# Tuning a minibinder against human EGLN3

The target is human prolyl hydroxylase EGLN3, modelled with this sequence: MPLGHIMRLDLEKIALEYIVPCLHEVGFCYLDNFLGEVVGDCVLERVKQLHCTGALRDGQLAGPRAGVSKRHLRGDQITWIGGNEEGCEAISFLLSLIDRLVLYCGSRLGKYYVKERSKAMVACYPGNGTGYVRHVDNPNGDGRCITCIYYLNKNWDAKLHGGILRIFPEGKSFIADVEPIFDRLLFFWSDRRNPHEVQPSYATRYAMTVWYFDAEERAEAKKKFRNLTRKTESALTED

The starting design is a 65-residue minibinder: SEEELREIERRIRELLEEVRRGGHTRHYRFLLRLFRKLAKARDLEGLERLHEAVEVWLEGARREQ

The two are predicted to dock like this:
Amino acid sequence: MPLGHIMRLDLEKIALEYIVPCLHEVGFCYLDNFLGEVVGDCVLERVKQLHCTGALRDGQLAGPRAGVSKRHLRGDQITWIGGNEEGCEAISFLLSLIDRLVLYCGSRLGKYYVKERSKAMVACYPGNGTGYVRHVDNPNGDGRCITCIYYLNKNWDAKLHGGILRIFPEGKSFIADVEPIFDRLLFFWSDRRNPHEVQPSYATRYAMTVWYFDAEERAEAKKKFRNLTRKTESALTED
Amino acid sequence: SEEELREIERRIRELLEEVRRGGHTRHYRFLLRLFRKLAKARDLEGLERLHEAVEVWLEGARREQ
């Protein structure tokens, strides 16, 4: 029985028989043991290297012209990885596997049509009791339709370490708690259907987030951004 | 088993050659080092997972060409 054959069949079946139904019925889902320990350890090792060499910086609010410098409270440090950087080969494998799952979901994502994604946001909560207040990733149509988070934390005990991702699915009578355990891959709709928070973390908490874009919404968002930039530049030059 | 180890190692070597021929030099060096470590440890499960990850990555690379 060829190992590659099993892998390909599992990914397509997972996408069509689990991810797609769960996203439409519940709005989120996750997979455990996604990469396996060996490849997952390589991703974790690279993330630790990025952290230890000072590559992560405090997350910043949107540009100074947004008008609100402290609209949300977040305690993570982040950097953006495309996957082609030297030393990021394991991350490139992770990204290709996630891309393949989304490819297999194909046209079954409602009205969304995915043609592009973000770079991976590598994030670390340092374990000083900070978290991330309840928020929605894409509340205002910035193009993001699917949030995907890969967790890297070994031997995580939520009672001791905190750091739970709590999801408040719109229109459901339950709250979902997702522990940020090693080799877990989480998917959820990025819009107002999934408000969520990161509860205070009391140990170093690593994760990688990728956002997939709906082509139409993303194109419209880019057009709106260009118009705002032109208006701002015109105002500045008039002064 | 010994036969399973020999077979998965053979299959990974084939994929590594494809990675090399495709000009993916950094990926090739990284994977060769990891493969040698796993083979020395006789880590069948680790080798199986490595094979799966490389195969998906290569299929993605072929589609982009």

All structures and binding effects here are computed predictions, and experiments might show otherwise.

The binder sits mainly on its second and third helices. On helix 2, F30, L31, L34 and L38 cover a hydrophobic patch around target V38, C42, A90 and F93, while R26 forms a salt bridge with target E89. On helix 3, V56 and W57 lie along the target helix bearing F93 and L97, and E55 and E59 pair with target R8 and R100 respectively. Each step mutates the baseline, meaning the best design so far.

Step 1. E48Q+G60Q changes helix 3, where E48 rests on target L3 and G60 has no steady partner. With both mutations, the binder is predicted to bind more avidly, and this becomes the baseline. Q48 only grazes L3, while Q60 meets target S96 and hydrogen-bonds to target D99. That added polar reach may help, though neither mutation is tested alone.

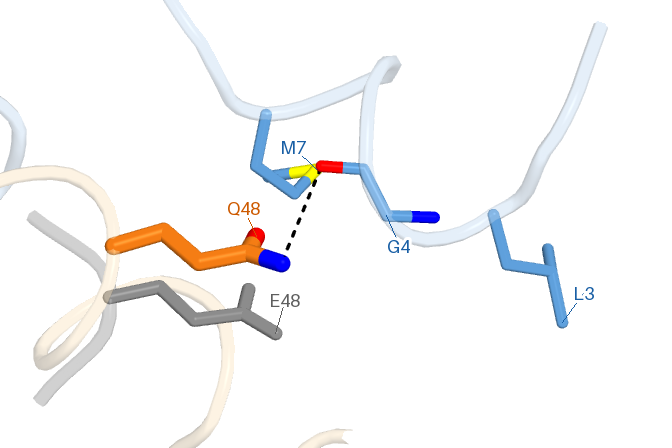
E48Q is shown with the old side chain gray, the new one orange, and target L3, G4 and M7 blue. Throughout, dashed lines are the polar contacts of just the one model drawn; only those that persist from model to model count as bonds in the text.

Step 2. A53L enlarges a helix 3 alanine that just brushes target F93 and L97. Carrying it, the binder is expected to be weaker, so alanine stays. The leucine reaches target L35, V39, F93 and L97, but binder R26 and H27 lose some packing. In these surroundings, the extra bulk may nudge helix 2 aside.

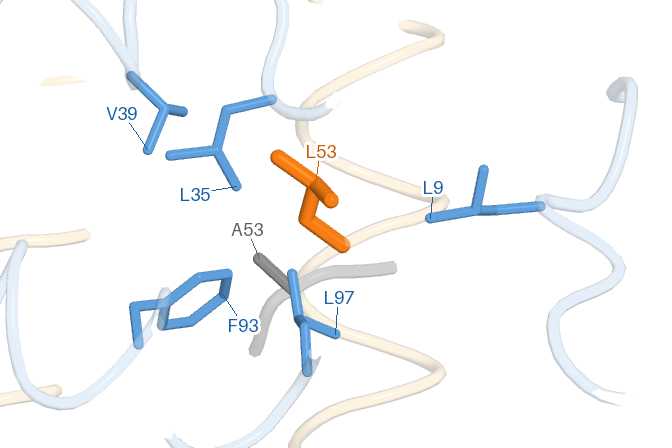
A53L is shown among target L35, V39, F93 and L97.

Step 3. L38Y+R49H+V54I+V56A spans both interface helices. L38 touches target V38, R49 hydrogen-bonds to the target backbone at M7, N33 and F34, V54 touches target F93, and V56 meets target S96, L97 and R100. The modelled variant looks like a far worse binder and is dropped. Y38 keeps its partner and H49 bonds to target M7 and L35, but I54 nearly loses F93 and A56 keeps only R100. Thinner hydrophobic packing may contribute.

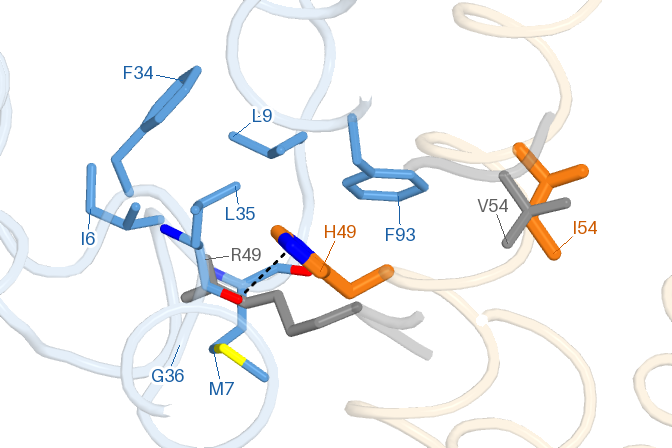
R49H and V54I appear with target M7, F34, L35 and F93.

Step 4. L31M+E59Q replaces a leucine on target F93 and the glutamate paired with target R100. By the model's reckoning, the variant binds about as well as the baseline, which stands. M31 still covers F93 and Q59 hydrogen-bonds to R100, so each may substitute adequately.

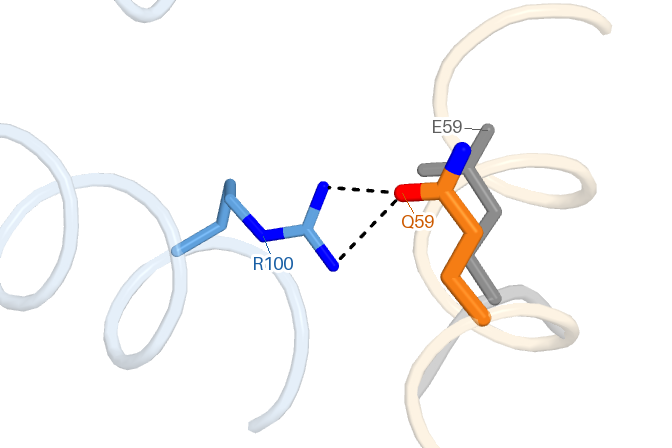
E59Q is shown beside target R100.

Step 5. In E45A+R49H+E52D+W57F, the outgoing E45 grazes target M7, R49 bonds to target loop backbone, E52 touches target L9, and W57 covers target S92, F93 and S96. With these mutations, predicted binding is far weaker, and the baseline holds. A45 has no steady partner, H49 packs without the arginine's hydrogen bonds, D52 bonds to target R8's backbone, and F57 keeps only F93. Loosening several anchors together may explain the loss.

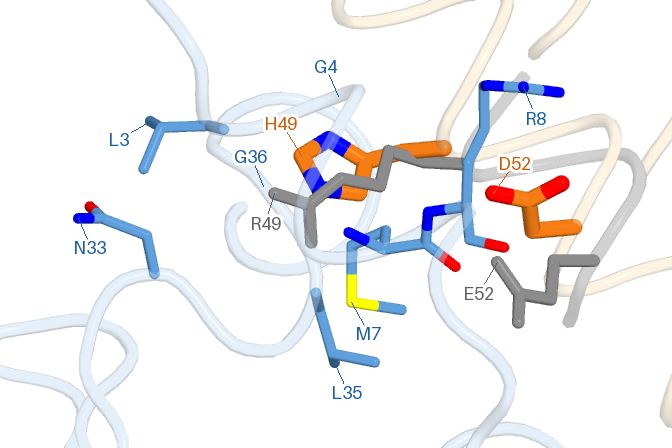
R49H and E52D appear with target M7, R8, L35 and G36.

Step 6. E52M alone changes the glutamate lying against target L9. Carrying methionine, the binder is predicted to be stronger and becomes the baseline. M52 touches both target L9 and L11, and its flexible, nonpolar chain probably suits these leucines better than glutamate does.

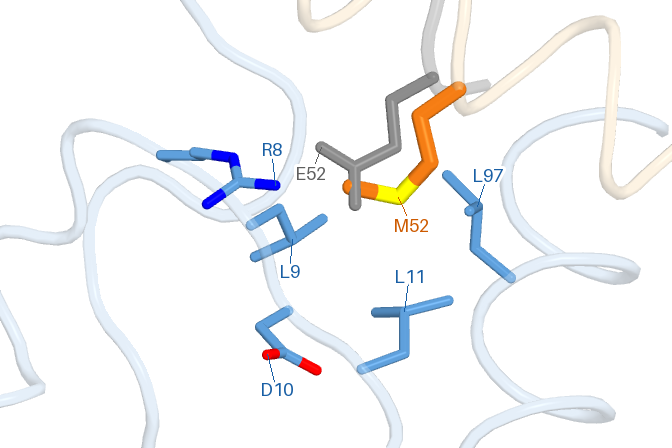
E52M is shown near target R8, L9 and L11.

Step 7. L38Y+R63A alters the leucine on target V38 and an arginine close to the like charge of target R100. In the model, the variant looks neither better nor worse, and it is not kept. Y38 still touches V38, while A63 has no steady partner. Any relief from charge repulsion appears small or offset.

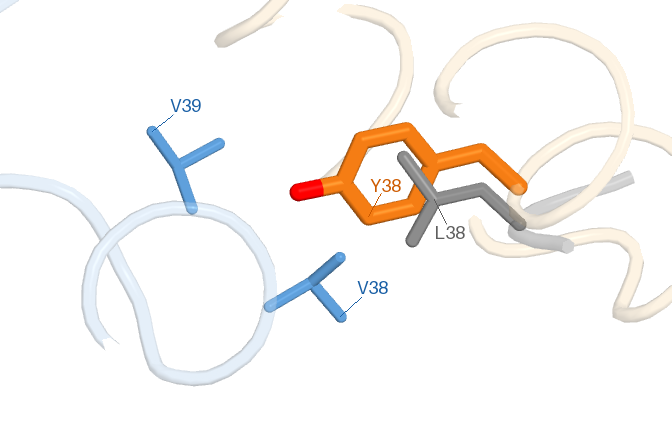
L38Y is shown beside target V38 and V39.

Step 8. R49H+M52D replaces the arginine now bonded to the target backbone at I6, N33 and F34, and the methionine on target L9 and L11. By the model's reckoning, this variant is far weaker, so it is discarded. H49 bonds to target F34 and L35, and D52 pairs with target R8 and bonds to L9's backbone. These gains apparently cannot repay the lost contacts, which include packing by binder R26 and H27.

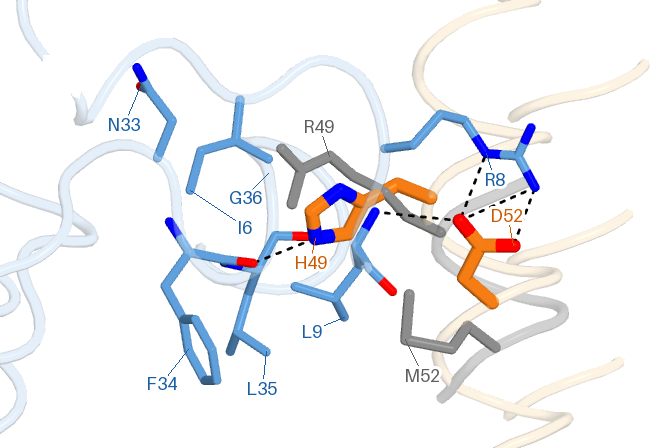
R49H and M52D appear with target I6, R8, L9, F34 and L35.

Step 9. F30L+R49H+M52D+A53L combines the mutations of steps 2 and 8 with a smaller residue at F30, which touches target C42, E89, A90 and F93. With all four, the binder is predicted to bind more avidly and becomes the baseline. L30 gives up F93, while L53 packs against it and target L9, L35 and L97. H49 bonds to target F34, and D52 again pairs with target R8. Shrinking position 30 may make room for L53. Mutations that are unfavorable in one setting can belong to a favorable combination.

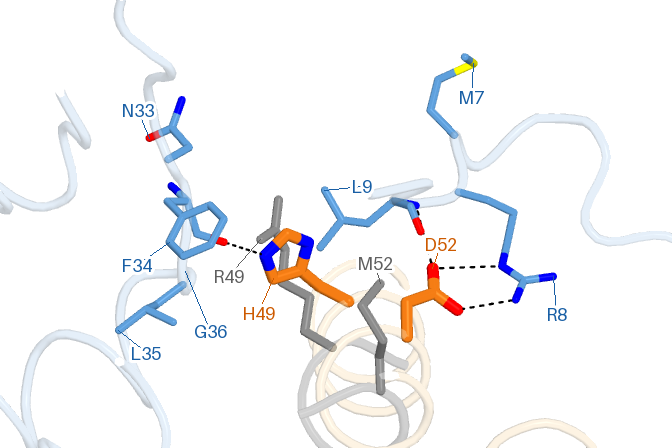
R49H and M52D are shown among target R8, L9, F34 and L35.

Step 10. L30W+Q60L changes the leucine on target C42, E89 and A90, and the glutamine now hydrogen-bonded to target R100. Carrying both, the binder is expected to be far weaker, and neither is kept. W30 adds target V39 and F93, while L60 retains packing but cannot make the side-chain hydrogen bond. Crowding, the missing bond, or both could be responsible.

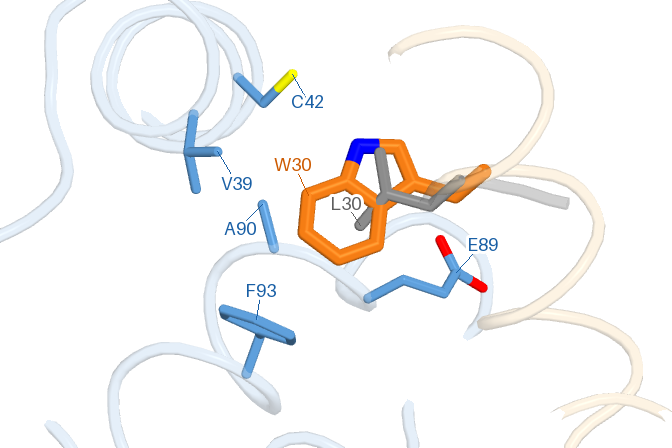
L30W is shown among target V39, C42, E89, A90 and F93.

Step 11. In L34V+L50F+W57F, the outgoing L34 touches target V38, V39 and C42, L50 grazes V39, and W57 rests on target F93. The modelled variant looks like a slightly better binder and becomes the baseline. V34 keeps the target valines, F50 settles against V39, and F57 covers target F93 and S96. Redistributing hydrophobic bulk may improve the fit.

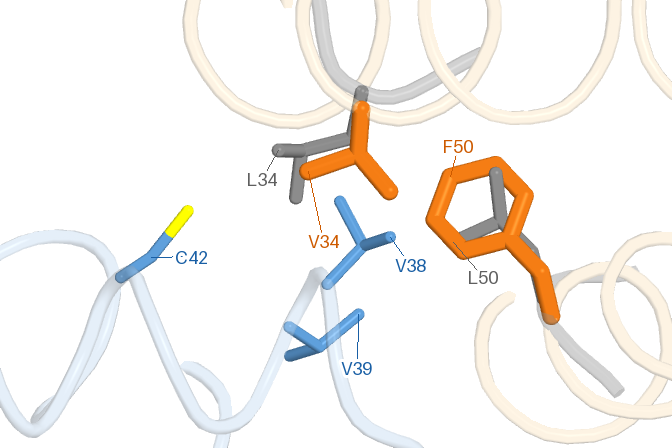
L34V and L50F appear with target V38, V39 and C42.

Step 12. H27K+H49Y+D52Y replaces residues hydrogen-bonded to target S92, F34 and L9 respectively, with D52 also paired to target R8. By the model's reckoning, the variant roughly equals the baseline, which stays. K27 keeps the histidine's contacts, Y49 bonds to the target backbone at R8 and F34, and Y52 does so at L11. Broader loop packing may offset the lost salt bridges to R8.

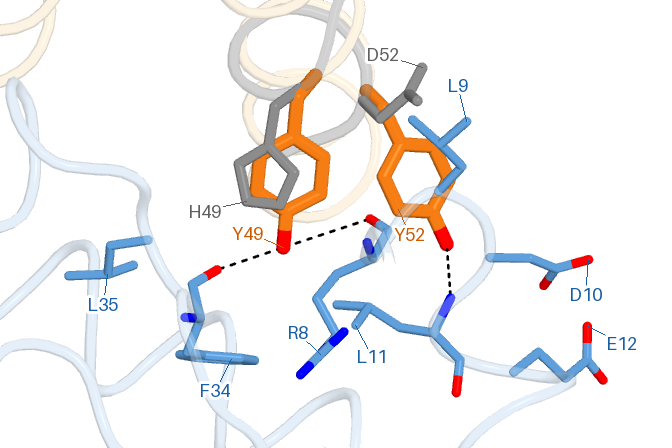
H49Y and D52Y appear with target R8, L9, L11 and F34.

Step 13. L53Y+V54K changes the leucine nestled among target L9, L35, F93 and L97, and a valine grazing F93. With this pair, predicted binding is far weaker, and the baseline stands. The binder adopts a different pose, with Y53 on target L3, M7 and V39, and K54 lacking a steady partner. The original site may not accommodate the ring, the neighboring charge, or both.

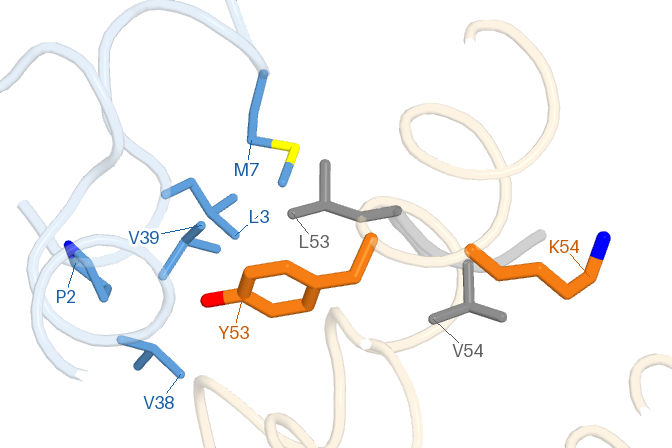
L53Y and V54K appear near target L3, M7 and V39, with the old binder laid onto the new pose.

Step 14. In E45T+H49L+R63L, the outgoing E45 brushes target I6, H49 touches target L9 and bonds to target F34, and R63 rests on target L103. Carrying these mutations, the binder is predicted to be weaker, so they are dropped. T45 still brushes I6, L49 keeps only L9, and L63 scarcely reaches L103. Losing the backbone bond, along with binder E59's salt bridge, may account for the decline.

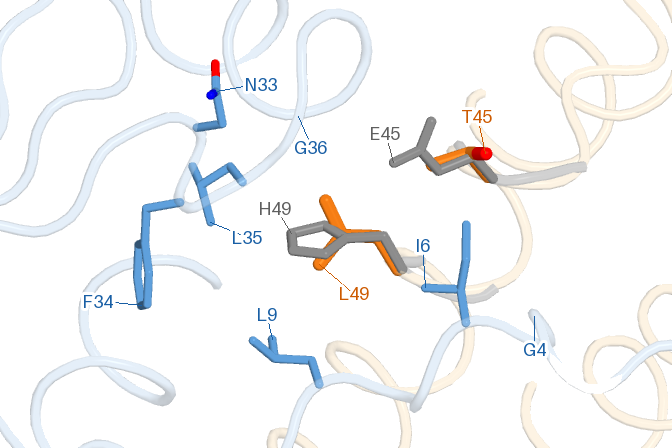
H49L and E45T appear with target I6, L9 and F34.

Step 15. L53R puts a charge where leucine meets target L9, L35, F93 and L97. In the model, the variant looks like a slightly worse binder, and leucine stays. R53 lies against target L11, F93 and L97 and bonds to target F34's backbone. Its long nonpolar stem and hydrogen-bonding tip probably soften the cost.

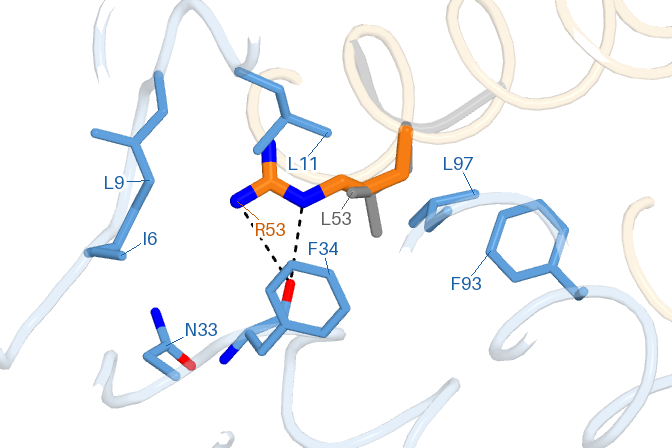
L53R is shown among target L11, F34, F93 and L97.

Step 16. R21E+L53A trims the same leucine and reverses a helix 1 charge that has no steady target partner. By the model's reckoning, binding is about unchanged, and the baseline is retained. E21 also lacks a partner and A53 touches only target F93, but binder H49 gains backbone bonds to target M7 and N33, which may compensate.

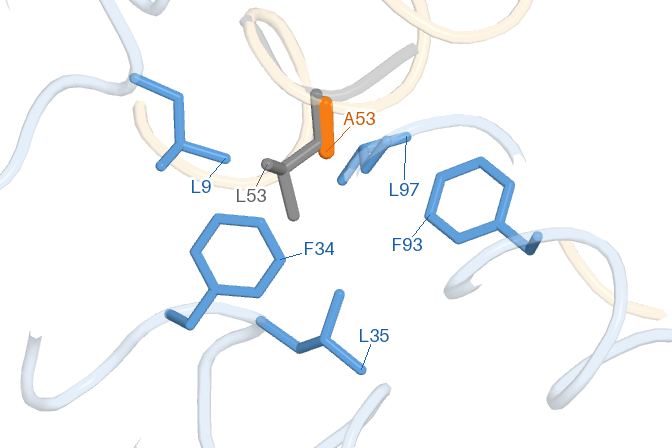
L53A is shown among target L9, L35, F93 and L97.

Step 17. K37Y+L53Y+F57T+Q60L replaces K37 on target V38, L53 in its hydrophobic site, F57 on target F93 and S96, and Q60 on target S96 and R100. With these mutations, the binder is expected to bind far less avidly, and none is kept. The pose shifts: Y37 touches target P2 and V38, Y53 meets target M7, L9 and F93, and T57 and L60 largely disengage. Crowding at 53 and a looser helix 3 are plausible causes.

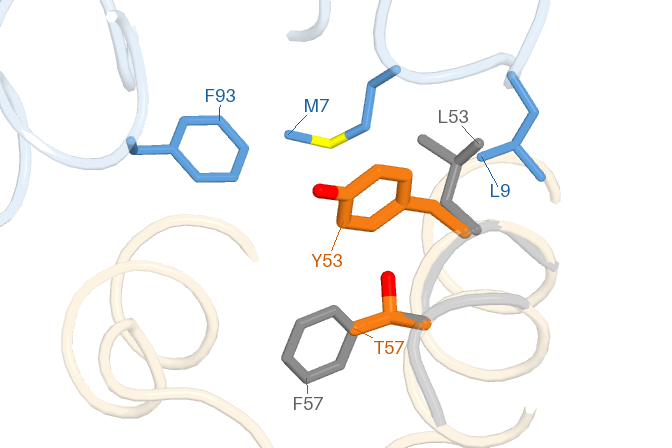
L53Y and F57T appear near target M7, L9 and F93, with the old binder laid onto the new pose.

The best design overall comes from step 11: SEEELREIERRIRELLEEVRRGGHTRHYRLLLRVFRKLAKARDLEGLQHFHDLVEVFLEQARREQ

Relative to the start, it carries F30L+L34V+E48Q+R49H+L50F+E52D+A53L+W57F+G60Q. It is predicted to bind far better, with a confidently modelled interface.

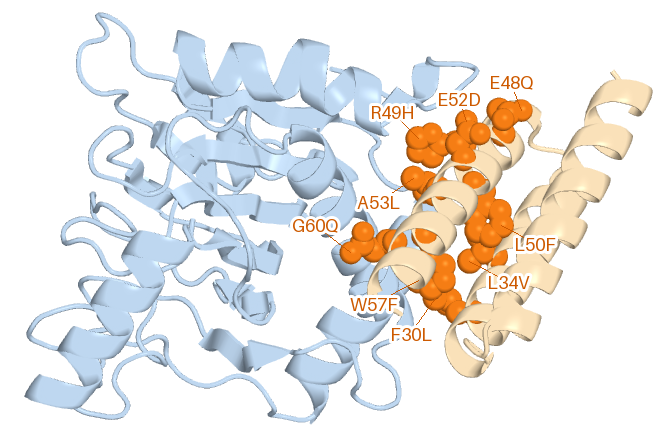
The final complex shows the target in pale blue and the binder in pale orange, with side chains changed from the start as orange spheres.

Against this target, the predictions favor a hydrophobic center of moderate bulk. Binder L30, L31, V34, L38 and F50 cover the patch around target V38, V39, C42 and F93, while L53, V56 and F57 extend that cover toward target L9, L11 and L97. Leucine at 53 suits some backgrounds, but alanine can serve too.

Around this center, they favor polar anchors: R26 at target E89, hydrogen-bonding side chains at binder 27, 49 and 60, and acids at 55 and 59 facing target R8 and R100, although glutamine seems tolerated at 59. Position 52 can use nonpolar packing or, in a suitable background, an aspartate paired with target R8.

The predictions argue against tyrosine at 53, tryptophan at 30, alanine at 56 and leucine at 49 or 60. Each appears only alongside other mutations, so these cautions remain inferences. Extra contacts alone do not ensure stronger predicted binding, and side-chain size is best judged across both helices together.